# Side-chain choices for a minibinder against a bacterial Asp/Glu/hydantoin racemase

The target was a bacterial protein of the Asp/Glu/hydantoin racemase family, and its binding site combined helical surfaces with neighbouring loops.

Target sequence: MRYEKRITVLQTSFAKREDTIAYLEEHLPGITVDFITDSSLLPEIRKAGKPTQPVIRRMTLYAMAAEAMGADLILNSCSTVGEVADIYAQLVSVPVVKIDDPMAREAAALGDNIALIATLPTTLGPSRRAIQRYGQEQGRDIKFTEYLDQPAWEALAAGDSKRHNAILIESIRRLDAAGFDAIVMAQVSMRALLPDLREVRTPVLCSFYSGLDRVIDTVKQMCKA

Starting minibinder, 63 residues: SKSSGFKEDGDYSDEQLRLLRKLKREMEAAGLTPAEFMLKNPDLMEEIEEEIELEHVYHFLSR

Structure prediction before any mutation:
Amino acid sequence: MRYEKRITVLQTSFAKREDTIAYLEEHLPGITVDFITDSSLLPEIRKAGKPTQPVIRRMTLYAMAAEAMGADLILNSCSTVGEVADIYAQLVSVPVVKIDDPMAREAAALGDNIALIATLPTTLGPSRRAIQRYGQEQGRDIKFTEYLDQPAWEALAAGDSKRHNAILIESIRRLDAAGFDAIVMAQVSMRALLPDLREVRTPVLCSFYSGLDRVIDTVKQMCKA
Amino acid sequence: SKSSGFKEDGDYSDEQLRLLRKLKREMEAAGLTPAEFMLKNPDLMEEIEEEIELEHVYHFLSR
């Protein structure tokens, strides 16, 4: 089946552009993917400590431009501006998908005891905050255990990617045995471990591609009529 | 084809090559091995991971 729809991706950097196109085209033959990118947004947000009215205004204008260009769906691909996306979604008539939203919603739905695993320390916070927001909306106090896998990082930094992967797989198996409601891999690169984790009983979640999967499902639903 | 850990210069975009060459100059100026450089700079590695897989960064710095 060919999917003659347009996905417009609103970005704050050029990251993962080719990966996004390749993944969406693989699952949606015929899809059009285009991008509106404003790399000035994150520096402005960092300086102010929060999204400013000018940031909200500009992203709203970009969403409206995407709709005017014929977008059937808008993807907000930056978790930092997720609350801005909640605002501009109310001002367009097409679906808006937030890249981290499917992972965060699923993690919060699985329970109150969530493990986060990473090899780089600054990746843990964004995933925790996204999940925490869903818990707070439901009046729940989600508990997070953050596991920074330093030995896996040291293996990668020594050029031993096989040992890096083996250490992470064993760490995730130990988290599985500990009885968490979900294990969240806070770095997209860890998705590559999933084929080796099929025997893990605890749900293992990762952002980014789960967001792209939501885009794919939404487009397929549009085409069922 | 090469192993998943190795890329040639032609396999990178111009922007990626500029970044990798800058990293290599910084590493060499500091007198660090690739492992030492990456371990000492985790925030930088997180930023770079958005553009280039860290396995490829390690191999480039080792050249």
């Amino acid at each position: 089946m060919r999917y003659e729809k347009r996905i417009t991706v609103l970005q704050t950097s050029f990251a993962k552009r080719e990966d996004t196109i390749a993944y969406l085209e693989e699952h949606l033959p015929g899809i059009t993917v285009d991008f509106i990118t404003d790399s000035s947004l994150l520096p402005e947000i960092r300086k102010a400590g929060k999204p400013t009215q000018p940031v909200i205004r500009r992203m709203t204008l970009y969403a409206m431009a995407a709709e005017a260009m014929g977008a059937d769906l808008i993807l907000n691909s930056c978790s930092t501006v997720g609350e801005v996306a909640d605002i501009y979604a109310q001002l367009v008539s097409v679906p808006v998908v937030k890249i981290d939203d499917p992972m965060a919603r699923e993690a919060a739905a699985l329970g109150d005891n969530i493990a986060l695993i990473a090899t780089l320390p600054t990746t843990l916070g964004p995933s925790r905050r996204a999940i925490q927001r869903y818990g707070q909306e439901q009046g729940r106090d989600i508990k997070f255990t953050e596991y920074l896998d330093q030995p896996a990082w040291e293996a990668l930094a020594a050029g031993d990617s096989k040992r890096h992967n083996a250490i992470l797989i064993e760490s995730i198996r130990r988290l599985d045995a500990a009885g968490f409601d979900a294990i969240v891999m806070a770095q997209v690169s860890m998705r590559a471990l999933l084929p080796d984790l099929r025997e893990v009983r605890t749900p293992v979640l990762c952002s980014f591609y789960s967001g792209l999967d939501r885009v794919i499902d939404t487009v397929k639903q549009m085409c069922k009529a | 084809s090469k192993s998943s850990g190795f890329k040639e210069d032609g396999d990178y975009s111009d922007e990626q090559l500029r970044l990798l060459r800058k990293l290599k100059r910084e590493m060499e100026a500091a007198g660090l091995t690739p492992a030492e450089f990456m371990l000492k700079n985790p925030d930088l590695m997180e930023e770079i991971e958005e553009e280039i897989e860290l396995e490829h960064v390690y191999h480039f710095l080792s050249r």

The site included target Trp153 through Ser161, Leu120 through Thr123, Gln187, Ser189 and a loop around Phe14. All structures and binding outcomes here were computed, not measured. Each variant was compared with the working design, meaning the best sequence up to that point.

## The surface from target Trp153 to Ser161

The first change, p.Met38Tyr, replaced a methionine in binder helix 2 that lay against target Trp153 and Ala157. It was predicted to be damaging. The variant could not be placed reliably, but a rigid ring may have fitted poorly where methionine could bend.

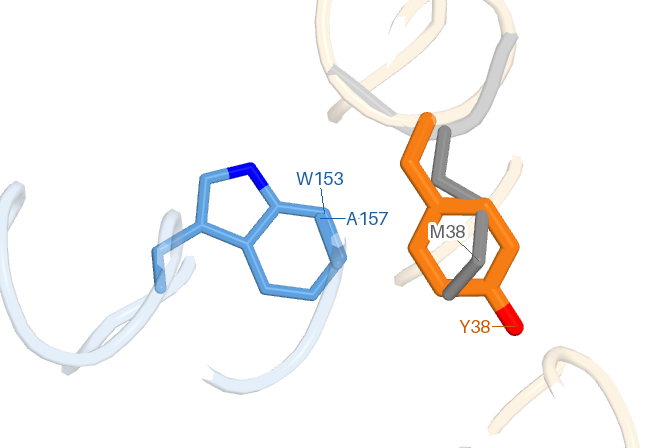
The p.Met38Tyr variant laid onto the earlier pose near target Trp153 and Ala157, with the old side chain gray, the new one orange and target residues blue. These views use one predicted model apiece and draw its polar contacts as dashes; the description keeps to bonds found in a majority of the models.

In binder helix 4, p.Leu54Met altered a leucine resting on target Trp153 and Leu156. Predicted affinity was lower. No dependable pose emerged, though since both residues are hydrophobic, leucine's branched shape probably mattered.

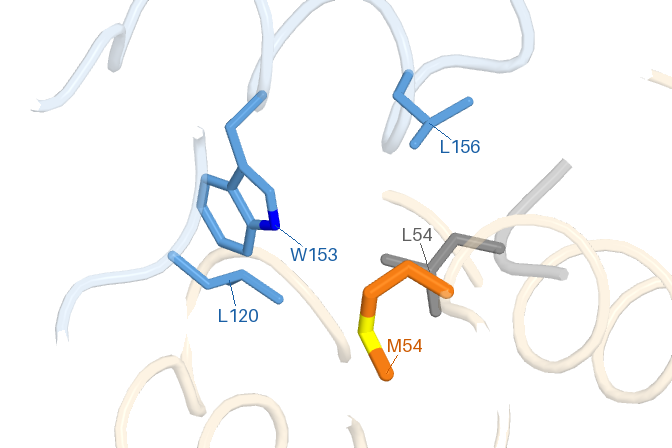
Binder p.Leu54Met beside target Leu120, Trp153 and Leu156.

Next door, p.Glu55His removed a glutamate that touched target Ser161 and hydrogen-bonded to it. This variant came out behind in the prediction. Its placement was uncertain; perhaps histidine suited this polar spot less than a long, flexible side chain.

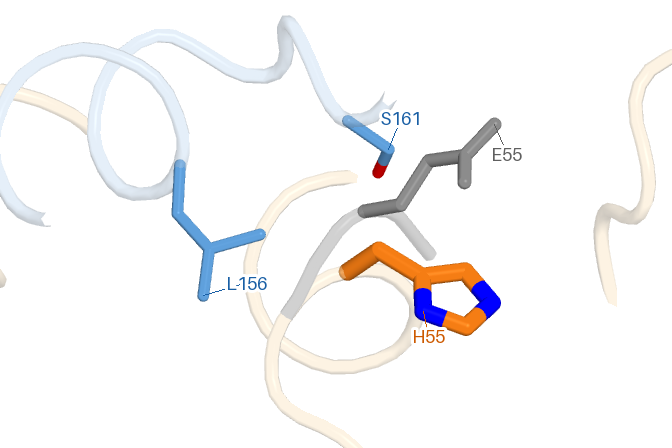
Binder p.Glu55His beside target Leu156 and Ser161.

With p.Leu54Trp, the leucine against target Trp153 and Leu156 became a large aromatic residue. The result was inferior by the score, with no trustworthy pose. Together with the methionine result, this suggested that fit counted for more than hydrophobic bulk here.

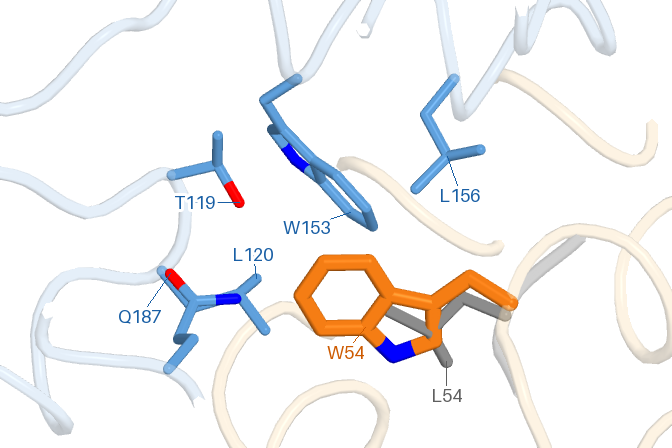
Binder p.Leu54Trp laid onto the earlier pose near target Leu120, Trp153, Leu156 and Gln187.

The change p.Tyr58Leu replaced a helix 4 tyrosine that covered target Ala157, Ala158 and Gly159 and hydrogen-bonded to the Ala158 backbone. Predicted affinity fell, leaving the starting sequence as the working design. The variant had no settled pose, and the starting interface may have depended on the tyrosine's contacts.

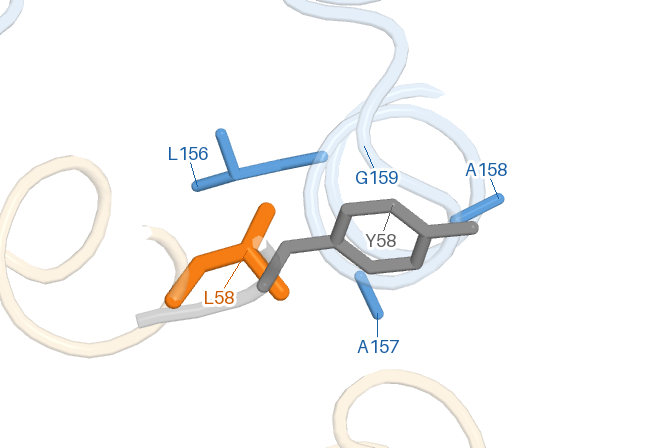
Binder p.Tyr58Leu beside target Leu156 through Gly159.

## The target's Phe14 loop, Ala157 backbone and Leu120 patch

In binder helix 3, p.Glu51Val changed a glutamate that only grazed target Phe14 and Ala15. It was predicted to be advantageous and was carried forward. Valine merely brushed target Ser13 and Ala15, so the contacts did not explain the gain.

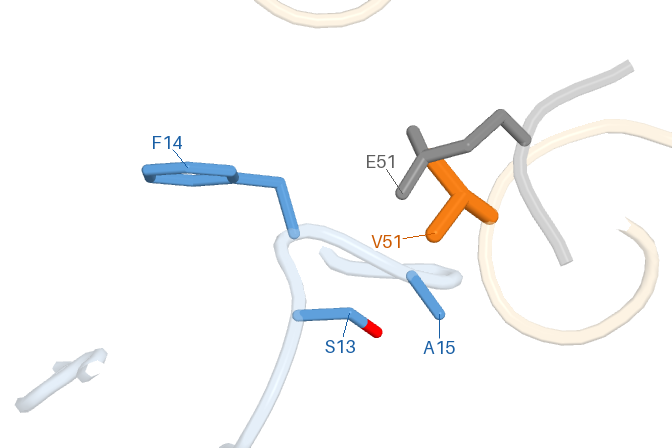
Binder p.Glu51Val beside target Ser13, Phe14 and Ala15.

The change p.Ala35Ser added a hydroxyl to a helix 2 alanine in faint contact with target Ala157 and Ala158. It came out far ahead in the prediction and joined the working design. Serine hydrogen-bonded to the backbone of target Ala157, probably satisfying a polar group while taking up little extra room.

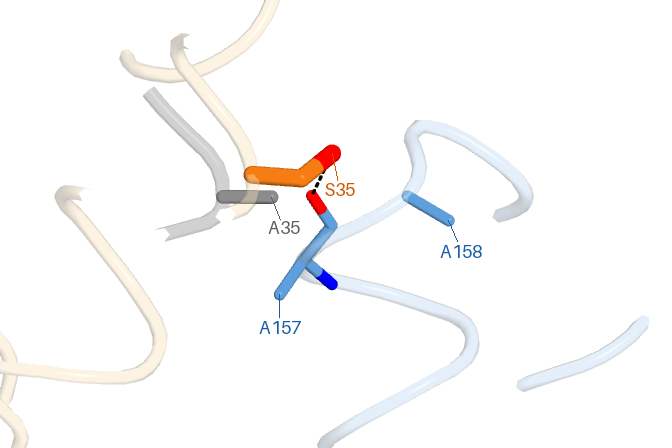
Binder p.Ala35Ser beside target Ala157 and Ala158.

Then p.Ser35Leu exchanged that serine, with its bond to target Ala157, for a larger hydrophobic residue. Predicted affinity was much lower. No reliable complex was obtained, but leucine's side chain cannot hydrogen-bond and may have crowded the target backbone.

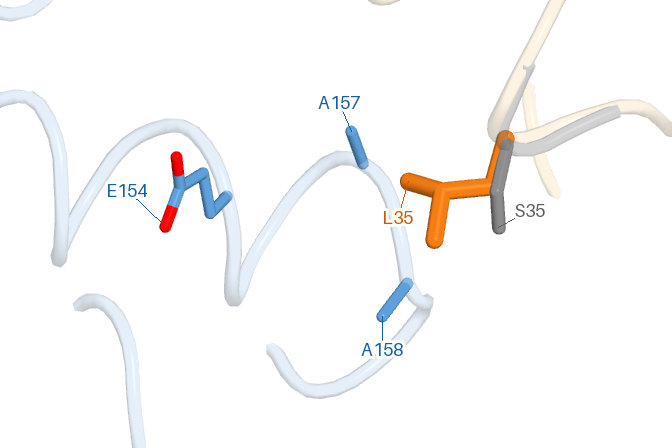
Binder p.Ser35Leu laid onto the earlier pose near target Glu154, Ala157 and Ala158.

Back in helix 3, p.Glu46Ala shortened a glutamate that contacted target Leu120, Thr122 and Thr123, with hydrogen bonds to Thr122 and the Thr123 backbone. The variant was far superior by the score and became the working design. Alanine touched only Leu120, while binder Asp43 now met target Thr122. Partly burying a charge may have cost more than the hydrogen bonds repaid, and alanine, a good helix former, may also have let the helix settle better.

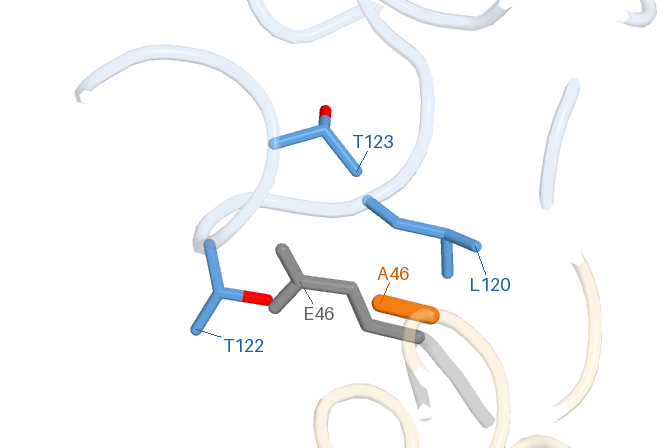
Binder p.Glu46Ala beside target Leu120, Thr122 and Thr123.

## Binder helix 4 and the N-terminal loop

The change p.Glu55Lys reversed the charge of the residue hydrogen-bonded to target Ser161. It was predicted to be tolerated but was not kept. Lysine still leaned on Ser161 without the bond, suggesting that neither the bond nor the negative charge was essential. The histidine variant had been made in the starting design, so the two were not directly comparable.

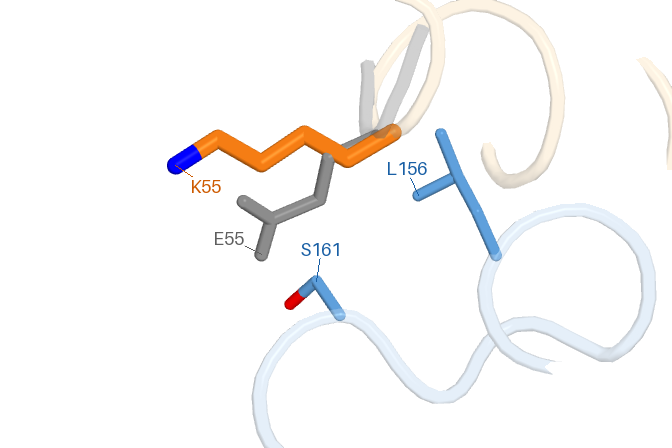
Binder p.Glu55Lys beside target Leu156 and Ser161.

Near the binder's N terminus, p.Ser4Phe altered a loop residue with no lasting target contact. The prediction was essentially unchanged, and serine stayed. Phenylalanine found no steady partner either, which probably explained the lack of effect.

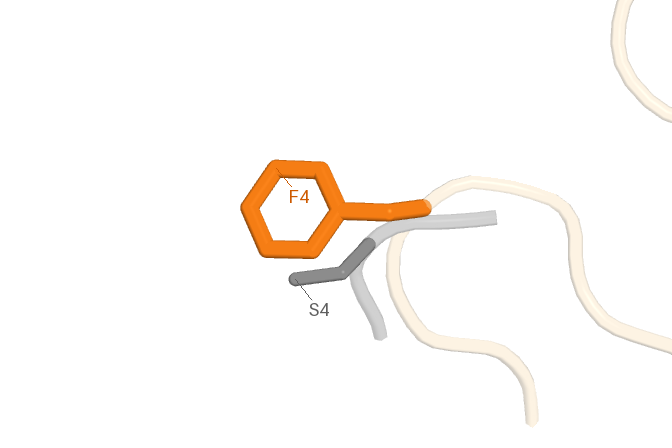
Binder p.Ser4Phe, with no target residue near enough to draw.

With p.Tyr58His, a smaller ring replaced the tyrosine lying over target Ala157, Ala158 and Gly159. The variant came out level in the prediction and was not adopted. Histidine touched Ala158 and Gly159 and hydrogen-bonded to the Ala157 backbone, plausibly an even trade.

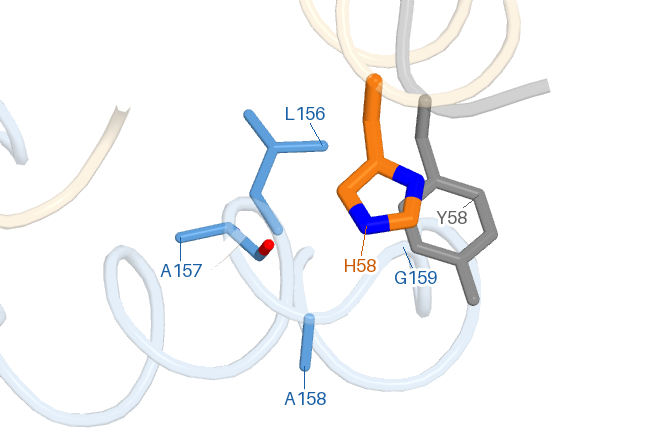
Binder p.Tyr58His beside target Leu156 through Gly159.

## Between target Leu120 and Trp153

The change p.Pro42Met replaced a helix 3 proline that lightly touched target Leu120, Pro121 and Trp153. Predicted affinity was about the same, so proline remained. Methionine made fuller contact with all three, but any benefit may have been offset by losing proline's backbone constraint.

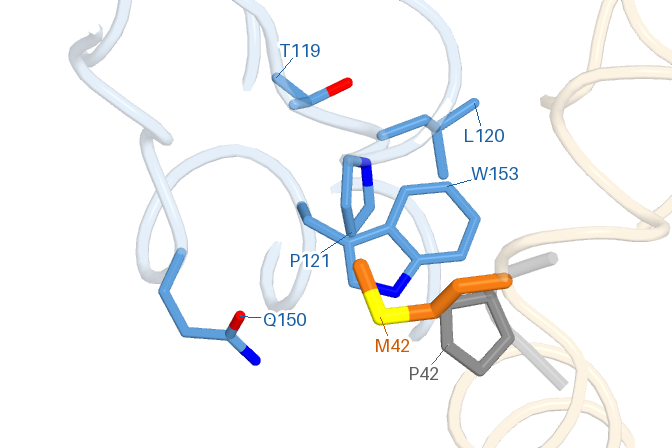
Binder p.Pro42Met beside target Leu120, Pro121 and Trp153.

In p.Pro42Ser, the same lightly contacting proline became a small polar residue. This was predicted to be severely damaging. Serine lay against target Trp153 alone. The nonpolar surroundings probably suited proline or methionine better than a hydroxyl.

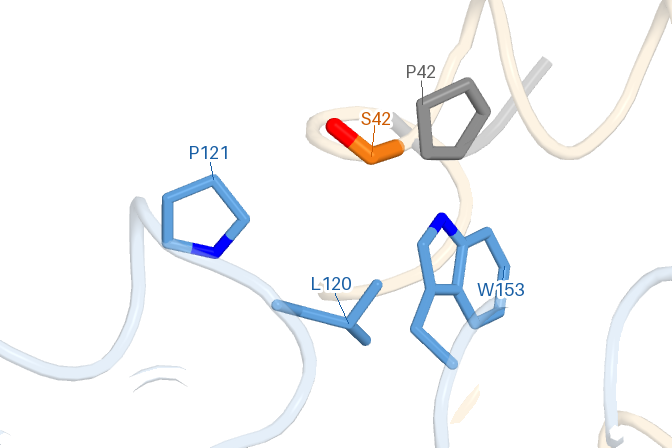
Binder p.Pro42Ser beside target Leu120, Pro121 and Trp153.

## Binder helices 2 and 4

The change p.Ser35Phe put an aromatic ring in place of the serine bonded to the target Ala157 backbone. It came out far behind in the prediction. No convincing pose was found; as with leucine, excess bulk and the missing hydroxyl were likely causes.

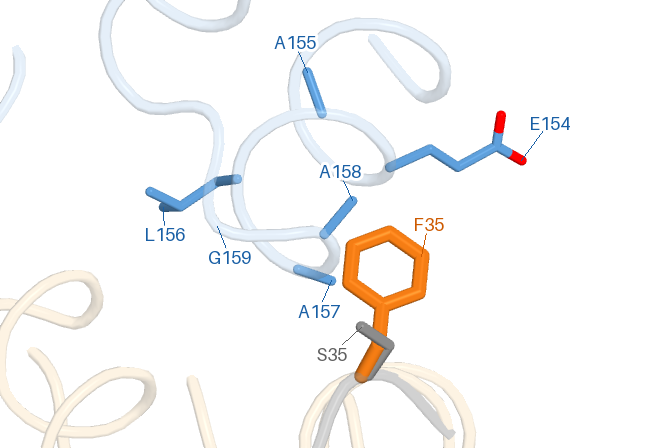
Binder p.Ser35Phe laid onto the earlier pose near target Glu154 through Gly159.

In helix 4, p.His56Phe replaced a histidine that had no persistent contact with the target. The variant was equivalent by the score and was not carried forward. Phenylalanine did not engage the target either, so its hydrophobic surface presumably went unused.

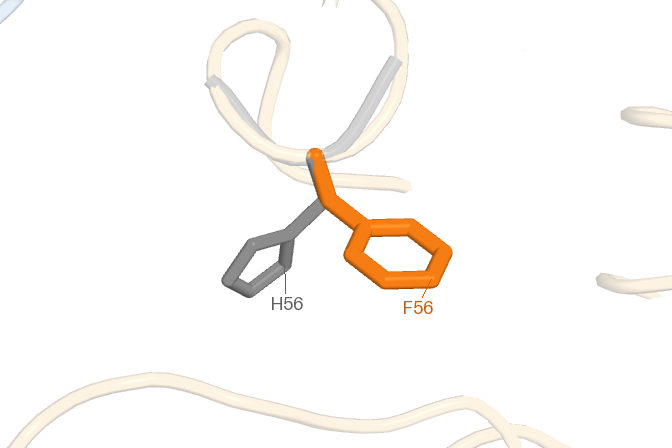
Binder p.His56Phe, with no target residue near enough to draw.

With p.Tyr58Val, the ring over target Ala157, Ala158 and Gly159 gave way to a short, branched side chain. The change was predicted to be tolerated, and tyrosine was retained. Valine reached only Gly159. Elsewhere, binder Glu50 gained a contact with target Leu42, and binder Ser35 lost its bond to target Ala157. These shifts may have balanced out, and that bond may not have been serine's whole contribution. Because leucine at position 58 had fared worse in the starting design, the improved interface perhaps relied less on this residue.

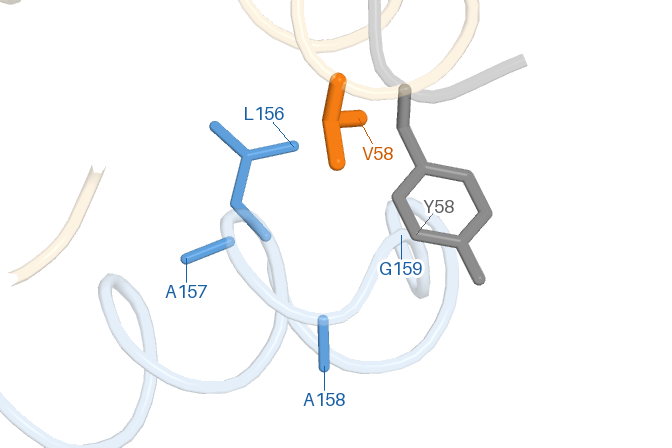
Binder p.Tyr58Val beside target Leu156 through Gly159.

## The interface as a whole

The best design was p.Ala35Ser + p.Glu46Ala + p.Glu51Val. It came out far ahead of the start in the prediction, with a confidently modelled interface.

Final sequence: SKSSGFKEDGDYSDEQLRLLRKLKREMEAAGLTPSEFMLKNPDLMAEIEEVIELEHVYHFLSR

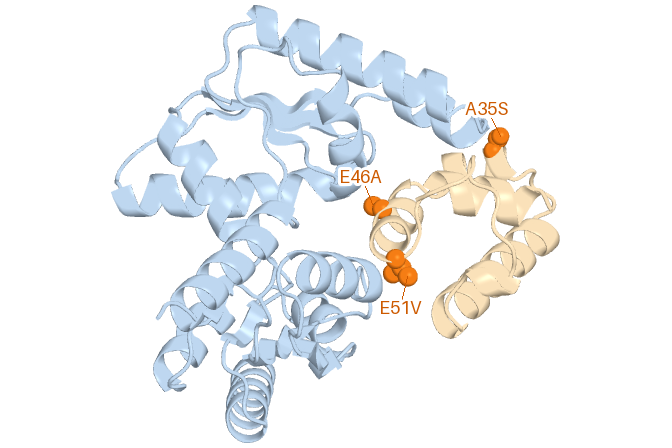
The final complex, with the target pale blue, the binder pale orange and the side chains that differ from the start as orange spheres.

The predictions favored a hydrophobic cluster around target Trp153, made of binder Met38, Leu39, Met45 and Leu54. Methionine at 38 and leucine at 54 beat the alternatives tried. Binder Leu39 and Met45 were never varied, nor was Glu49, which hydrogen-bonded to target Gln187 and Ser189, so their roles rested on modelled contacts alone.

Around that cluster, the predictions favored a binder with a small hydrogen-bonding serine at 35, alanine over glutamate at 46, valine over glutamate at 51, and nonpolar proline or methionine at 42. Positions 55 and 58 accepted some variation in the improved design, while phenylalanine at the noncontacting positions 4 and 56 added nothing. The computed results argued most strongly against bulky hydrophobic residues at 35 and serine at 42, followed by large aromatic rings at 38 and 54.